# Antibody Fv variants against GTP pyrophosphokinase

Target, GTP pyrophosphokinase (residues unprefixed): MTQNKVELAEKLSKESHQGQKYGPHDYFDYHIKGVVNSLIEHQFSEIYIITALLHDSVEDTPLTLDKIESIFGKEVRDAVDALTKRETETREEYLIRCSLNPIARVVKLHDAAFNAHNSHKENNQSRVDYYLQTMLAVSTAQDRLG

Starting Fv (heavy chain H: and light chain L:, each numbered sequentially): VH: QVQLQQSRAELARPGASVKMSCKASGYTFTDYEIQWVKQRPGQALEWIGYIIIKNGRTKNNQKFKDKATLTADKSSSTAYMQLSSLTSDDSAVYYCARFSLAFSYWGQGTTLTVSS VL: DIVLTQSPAILSVTPGDSVSLSCRASQSVYNALHWYQQRSHESPRLLITYASKLASGIPSRFSGNGSGTDFTLNINSVETEDFGMYFCQQDLLLDWTFGGGTKLEIK

The predicted pose of the binder on its target:
């Protein structure tokens, strides 16, 4: 898994999110790249970067988990799957499932941190609190599996 | 069984518009994208674009950006493609297809003839 | 802008022959390459996904191999129903392209 795989994931993510917004910002350039940059700053390896690039792509595009597995491998496929909320799950069930995948857990924490920071910049304290509770839930989920 | 039933052949004048349909059955319509493909006689297939049924988002091949408009009606499980500003180059068979791993299920095609 | 070049354009064979059809991509598509058959006056039919996976209901005389830029569709012992057009299609990004096709015809 080399520089070409990261570049490919980047192109897929950008095309998947074409025209999508995160508030007034382009979704890919602002949100996806923001999460990716956080992972890079914390020196996470390529598999985390690729997972973060793809983590929101399956629900809204023709991109499938089977395609992700074929190109990027089962480990990336399973992490993206863990990050993809199912319609039948509660938020708590989703966050527990997400936390059980070691790659998805890290990506979800960085995603929630980005959202909390952005909500703080917008002076939206209720959303700050929401994303901080997300981070807490993901961080402590294994203690609640009993 | 998955089935995509396309509307019947169309005859149009240059400059007109046509709207063709693709009615889906045998699966949950909102779970899959619908793709559209053009084939002129004796020529290769050309990808036109797709529509994500669940949320209505579309993407067109750049070549068809101002030519094809893709829509869907969830209640009738029907996807539509409108072709505008018709020329003789638009004379072709147009297919709809359901995408999953690849173009797994195809409609029977709608033939469009644009004649002066 | 990934261009798929198929060769030969026309392949004339006798039933029972074994043949190979080529598809070459202008840049690596990894294994994201699919093959379709189109008999005269019919819709395309999926044969092979992801370079080598046989689609459901497709006879085992069809097989595929390759990765990166060079791909092959093999037909072991061509049958009369196999005559027609064969297309490759790349699925690397969300801008799908098809090859120009190979016509398999009776000699």
């Amino acid at each position: 898994m080399t520089q070409n795989k990261v570049e490919l994931a980047e192109k897929l993510s950008k095309e998947s999110h074409q025209g999508q917004k995160y508030g007034p910002h382009d979704y890919f350039d602002y949100h996806i790249k923001g999460v990716v940059n956080s992972l890079i700053e914390h020196q996470f390896s390529e598999i985390y970067i690729i997972t973060a690039l793809l983590h929101d792509s399956v629900e809204d595009t023709p991109l499938t988990l089977d395609k992700i597995e074929s190109i990027f491998g089962k480990e990336v496929r399973d992490a993206v799957d863990a990050l993809t909320k199912r319609e039948t799950e509660t938020r708590e069930e989703y966050l527990i499932r997400c936390s059980l995948n070691p790659i998805a857990r890290v990506v979800k924490l960085h995603d929630a941190a980005f959202n909390a920071h952005n909500s703080h910049k917008e002076n939206n304290q209720s959303r700050v609190d929401y994303y901080l509770q997300t981070m807490l839930a993901v961080s402590t989920a294994q203690d609640r599996l009993g | 069984q998955v089935q995509l039933q396309q509307s019947r052949a169309e005859l149009a004048r240059p400059g007109a518009s046509v709207k063709m349909s693709c009615k889906a059955s045998g699966y949950t319509f909102t779970d899959y994208e619908i793709q559209w493909v053009k084939q002129r006689p004796g020529q290769a297939l050309e990808w036109i674009g797709y529509i994500i049924i669940k949320n209505g988002r579309t993407k067109n091949n750049q070549k068809f950006k101002d030519k094809a408009t893709l829509t869907a009606d969830k209640s009738s499980s029907t996807a539509y493609m409108q072709l505008s500003s018709l020329t003789s180059d638009d004379s072709a068979v147009y297919y709809c297809a359901r995408f999953s791993l690849a173009f797994s299920y195809w409609g029977q095609g709608t033939t469009l003839t644009v004649s002066s | 802008d990934i261009v798929l070049t198929q060769s030969p354009a026309i392949l004339s064979v006798t039933p029972g022959d074994s043949v190979s059809l080529s598809c070459r991509a202008s840049q690596s598509v990894y294994n994201a390459l699919h093959w379709y058959q189109q008999r005269s006056h019919e819709s395309p039919r999926l044969l092979i996904t992801y370079a080598s996976k046989l689609a459901s209901g497709i006879p085992s005389r069809f097989s595929g191999n390759g990765s990166g830029t060079d791909f092959t569709l093999n037909i072991n012992s061509v049958e009369t129903e196999d005559f027609g057009m064969y297309f490759c299609q790349q699925d690397l990004l969300l801008d799908w392209t098809f090859g120009g096709g190979t016509k398999l015809e009776i000699k």

Nothing was assayed, and all structures and effects on binding are model predictions.

## 1. Substitutions at H:59 and L:31

The first variant combined K to Q at position H:59 (CDR-H2) with N to K at position L:31 (CDR-L1). H:K59 had formed a salt bridge with E15, while L:N31 lay against S70 and hydrogen-bonded to its backbone.

The variant far outperformed the starting design in silico and became the reference. H:Q59 hydrogen-bonded to Q18, and L:K31 still rested on S70 without the hydrogen bond. H:K54 gained contact with D60 and L:L93 with L8, while H:I52 left T61 and L:L94 left P62. A neutral amide may suit the Q18 loop, but neither substitution was tested alone.

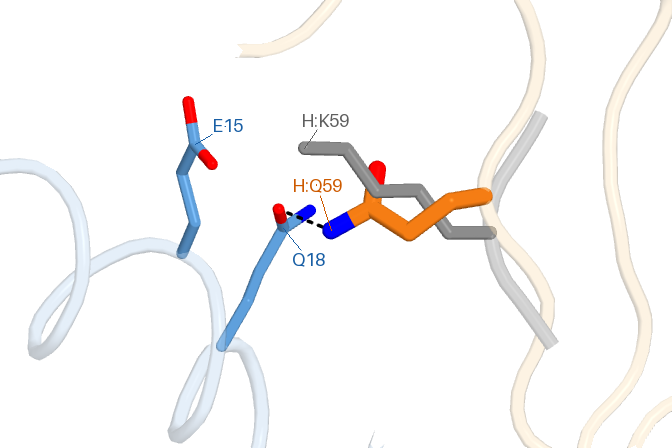
K to Q at position H:59, with the old side chain gray, the new one orange and target residues E15 and Q18 blue. The close-ups each come from a single predicted structure, whose polar contacts are dashed; the discussion ignores those that don't recur across predictions.

## 2. Substitutions at L:94 and L:96

CDR-L3 received L to Y at position L:94 and W to I at position L:96. L:L94 had contacted E15, including through a backbone hydrogen bond, and L:W96 had rested on P62.

The pair was predicted to be very harmful, and no reliable pose emerged. Tyrosine may have been too bulky beside E15, or isoleucine a poor replacement for an aromatic face against proline.

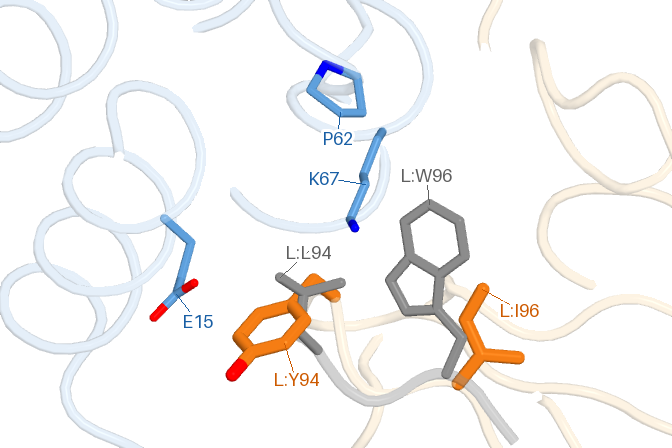
L to Y at position L:94 and W to I at position L:96, with E15, P62 and K67.

## 3. Substitutions at H:99 and L:92

This variant carried F to Y at position H:99 (CDR-H3) and L to F at position L:92 (CDR-L3). H:F99 had contacted P62. L:L92 had packed against the helical residues L8 and I71, with a backbone hydrogen bond to K67.

It ranked far below the reference and could not be placed with confidence. A rigid ring might have crowded L8 and I71, although the two effects could not be separated.

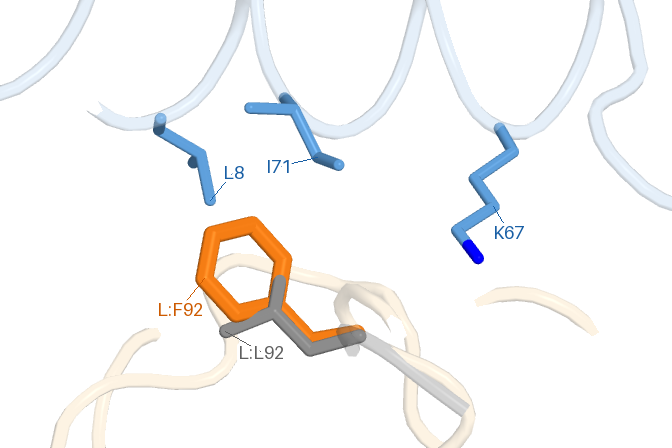
L to F at position L:92, laid onto the earlier design's pose, with L8, K67 and I71.

## 4. Substitutions at H:33 and H:100

E to Y at position H:33 (CDR-H1) was paired with S to M at position H:100 (CDR-H3). H:E33 had lain against P62, and H:S100 had only grazed T64.

The pair was predicted to be harmless, without gain, and was not retained. H:Y33 covered T61 and P62 and hydrogen-bonded to the T61 backbone, while H:M100 remained marginal. Lost interactions of H:K54 with D60 and L:Y50 with T64 may have offset the additions.

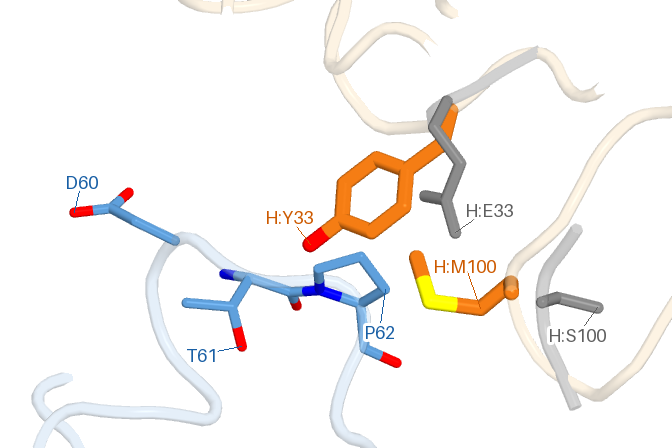
E to Y at position H:33 and S to M at position H:100, with D60, T61 and P62.

## 5. Substitutions at L:53 and L:92

Next came K to N at position L:53 (CDR-L2) and L to Y at position L:92. L:K53 had scarcely reached D66, whereas L:L92 had engaged L8, I71 and K67.

Binding was predicted to be severely impaired, with no dependable pose. Because L:K53 was peripheral, the ring at L:92 was the likelier cause, though it was not isolated.

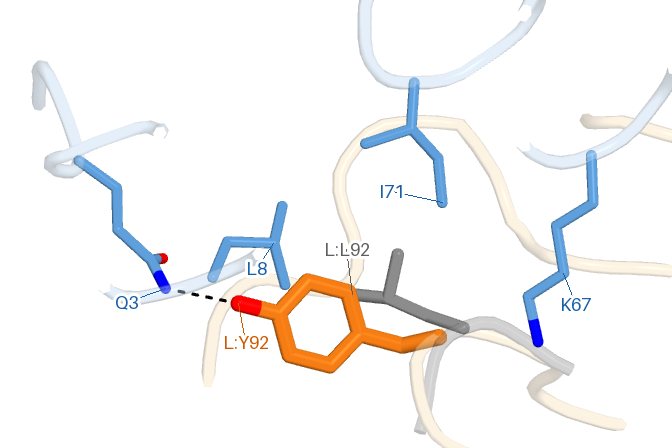
L to Y at position L:92, with Q3, L8, K67 and I71.

## 6. Substitution at L:92

L to T at position L:92 was made alone, replacing the leucine that touched L8 and I71.

The variant badly underperformed in silico, and its pose was uncertain. Short, polar threonine probably could not cover this hydrophobic patch. Together with the aromatic variants, this suggested that the site required leucine's particular size and shape.

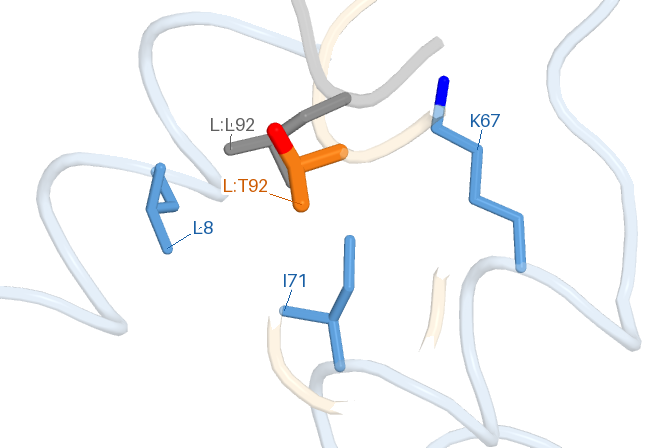
L to T at position L:92, with L8, K67 and I71.

## 7. Substitution at H:101

L to G at position H:101 removed a CDR-H3 side chain that had pressed against D66.

The substitution was predicted to be helpful, and the variant became the reference. H:G101 merely brushed T64, so new contacts did not explain the gain. Removing a nonpolar group may have left the D66 carboxylate better solvated, or glycine may have relaxed the loop.

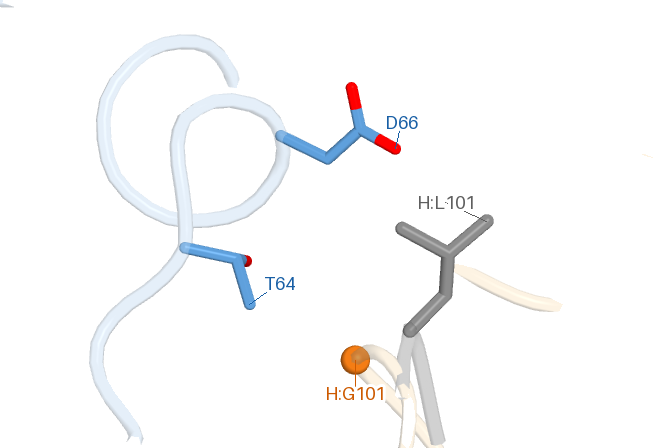
L to G at position H:101, with T64 and D66.

## 8. Substitutions at H:99 and L:32

F to Y at position H:99 was combined with A to V at position L:32 (CDR-L1). In the reference, H:F99 made only slight contact with P62, as did L:A32 with S70.

The variant ranked higher and became the new reference. H:Y99 packed against P62, and L:V32 against K67 and I71. Both plausibly filled loosely occupied space, so neither could be credited alone. The acceptance of H:Y99 here also pointed toward L:F92 as the problem in variant 3.

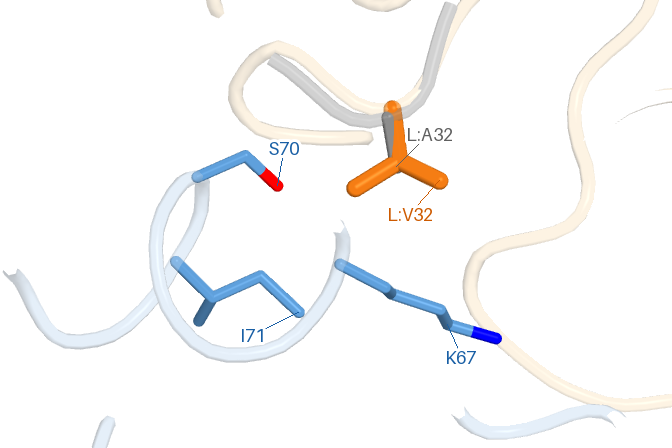
A to V at position L:32, with K67, S70 and I71.

## 9. Substitution at H:50

Y to V at position H:50 (CDR-H2) replaced one of the aromatic residues touching P62.

The variant underperformed the reference in silico. H:V50 made no lasting contact with the target, H:Y99 lost P62, and H:I52 lost D60. The tyrosine probably both contacted the proline and helped seat its neighbours on that loop.

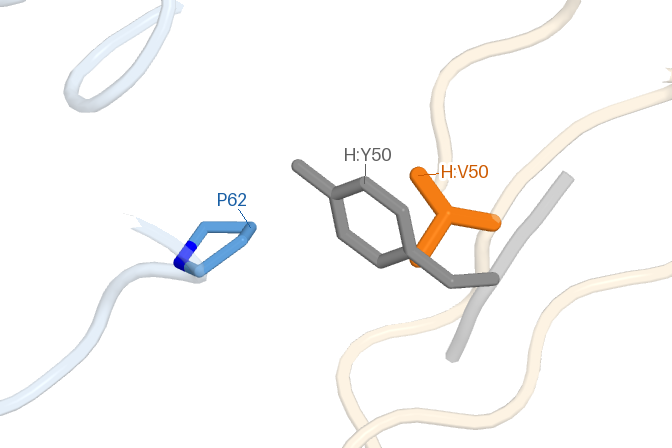
Y to V at position H:50, with P62.

## 10. Substitutions at H:33 and L:30

This variant joined E to V at position H:33 with Y to E at position L:30 (CDR-L1). H:E33 had touched P62, and L:Y30 had spanned K5, L8 and I71.

It ranked about level with the reference, which was kept. H:V33 still contacted P62, while L:E30 exchanged the tyrosine's packing for a salt bridge with K5, perhaps an even trade. K67 gained a salt bridge with L:D91 and lost its hydrogen bond to the L:L92 backbone.

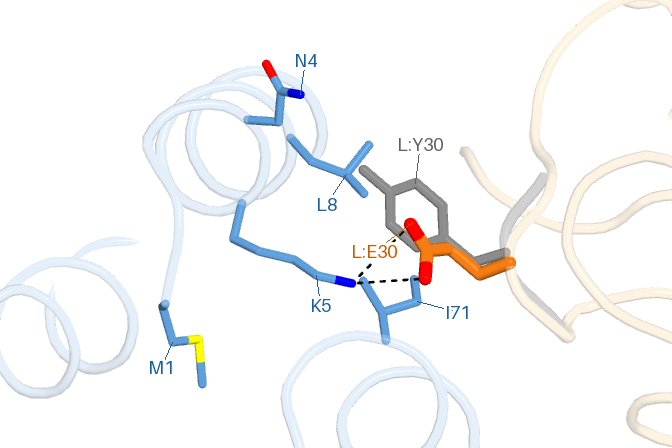
Y to E at position L:30, with M1, N4, K5, L8 and I71.

## 11. Substitution at H:33

E to V at position H:33, beside P62, was then made alone.

It was predicted to be neutral and was not carried forward. Valine preserved the P62 contact, and the same exchange occurred at K67. H:I52 reached T61 and L:L94 reached S16, but H:K54 lost its salt bridge with D60. The charge of H:E33 thus appeared dispensable.

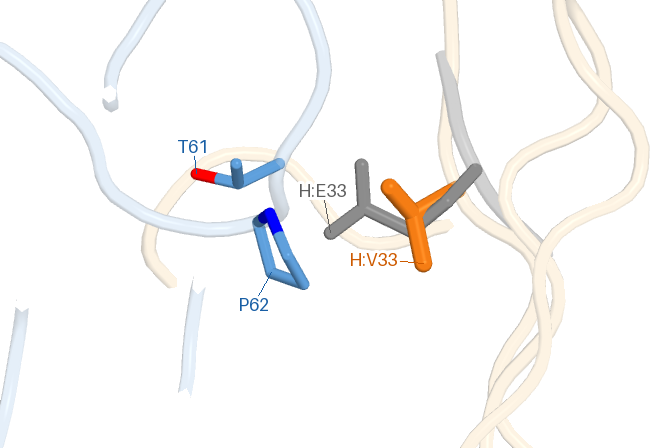
E to V at position H:33, with T61 and P62.

## 12. Substitution at L:92

L to R at position L:92 replaced the leucine that packed against L8 and I71 and hydrogen-bonded through its backbone to K67.

The substitution was predicted to impair binding. L:R92 only skimmed L8, L12, K67 and I71, and L:L94 lost its hydrogen bond with E15. H:I52 moved from D60 to T61 and P62, and L:D91 paired with K67. A long, charged side chain presumably fitted the hydrophobic patch poorly, again favoring leucine.

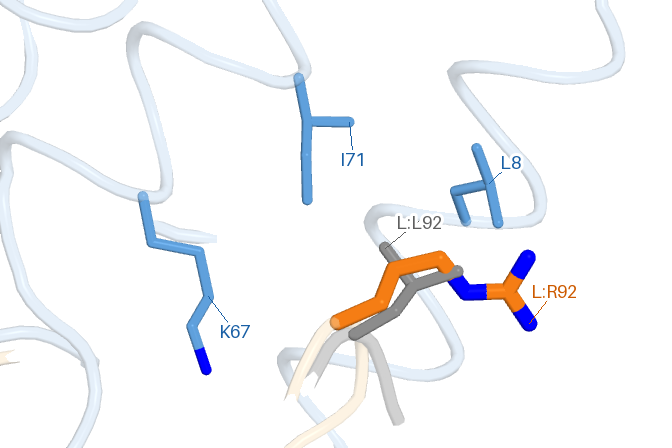
L to R at position L:92, with L8, K67 and I71.

## 13. Substitution at H:33

E to I at position H:33 exchanged the glutamate against P62 for a branched hydrophobic residue.

The ranking was essentially unchanged, and the reference stood. H:I33 kept the P62 contact, L:L94 also reached P62, and K67 again switched from L:L92 to L:D91. The position seemed to accept varied side chains, with no reward for hydrophobicity.

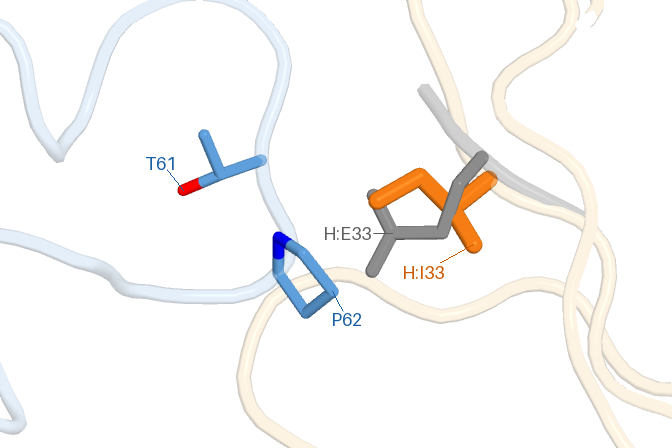
E to I at position H:33, with T61 and P62.

## 14. Substitution at L:93

L to R at position L:93 (CDR-L3) replaced a leucine lying along L8, K11, L12 and E15.

The variant performed comparably in silico and was not adopted. L:R93 packed against K11 and E15 and formed a salt bridge with E15, while H:R57 and H:Q59 gained hydrogen bonds to the backbones of D60 and E15, respectively. Repulsion from K11 and lost packing against L8 and L12 may have cancelled these gains.

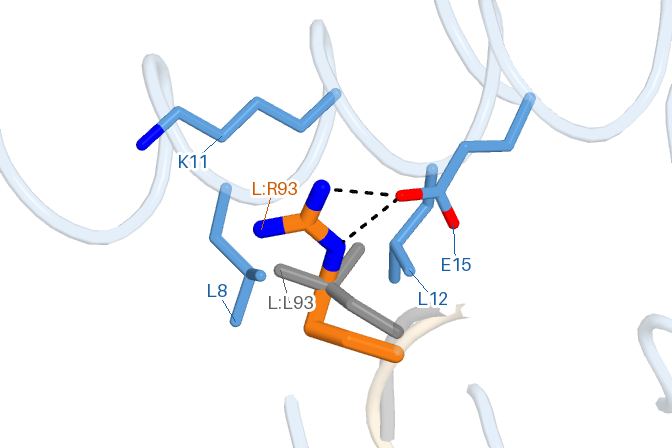
L to R at position L:93, with L8, K11, L12 and E15.

## 15. Substitutions at L:30 and L:95

Y to E at position L:30 was paired with D to T at position L:95 (CDR-L3). L:Y30 had covered K5, L8 and I71, whereas L:D95 had no consistent target contact.

The pair was predicted to be harmless but no improvement. L:E30 formed a salt bridge with K5 and retained I71, and L:T95 just reached E15. H:I52 gained T61 and P62, H:R57 lost its hydrogen bond to Q18, and K67 switched partners as before. Gains and losses apparently balanced.

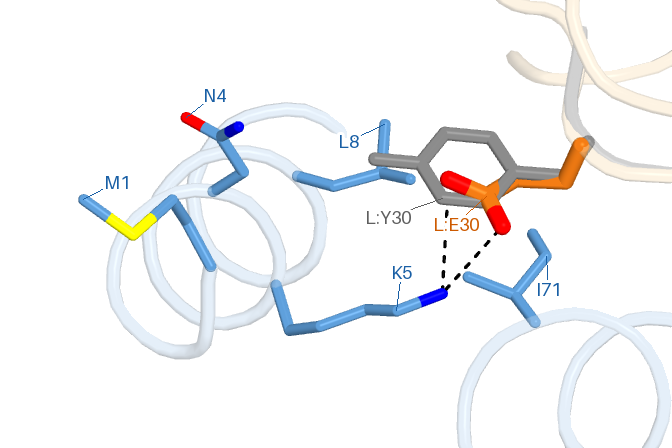
Y to E at position L:30, with M1, N4, K5, L8 and I71.

## Final design and target preferences

Variant 8 was the best overall, ranking far above the starting design with a confidently modelled interface. It carried H:Q59, H:Y99, H:G101, L:K31 and L:V32.

Final sequence: VH: QVQLQQSRAELARPGASVKMSCKASGYTFTDYEIQWVKQRPGQALEWIGYIIIKNGRTQNNQKFKDKATLTADKSSSTAYMQLSSLTSDDSAVYYCARYSGAFSYWGQGTTLTVSS VL: DIVLTQSPAILSVTPGDSVSLSCRASQSVYKVLHWYQQRSHESPRLLITYASKLASGIPSRFSGNGSGTDFTLNINSVETEDFGMYFCQQDLLLDWTFGGGTKLEIK

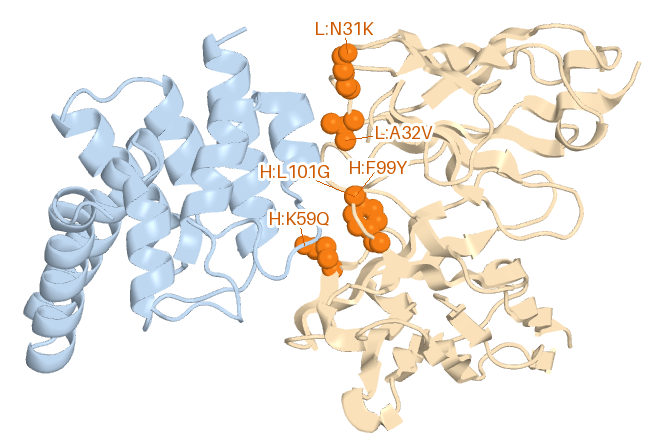
The final complex, with the target pale blue, the binder pale orange and side chains differing from the start as orange spheres.

The predictions favored leucine at L:92 against L8 and I71, and aromatic residues around P62: tyrosine at H:50, accompanied by H:Y99 and L:W96. They also favored glycine over leucine at H:101, near D66. Within paired substitutions, they supported H:Q59 beside Q18, L:K31 against S70, and a small hydrophobic L:V32 against K67 and I71. The final model held further polar links from H:K54 to D60 and E87, from H:R57 to the S16 and Q18 backbones, and from the CDR-L3 backbone to E15 and K67.

The predictions disfavored aromatic, short polar or positively charged replacements at L:92, valine at H:50, and the combination of L:Y94 with L:I96. H:33, L:30 and L:93 tolerated change, but salt bridges from the latter two to K5 or E15, gained at the expense of packing, brought no predicted benefit.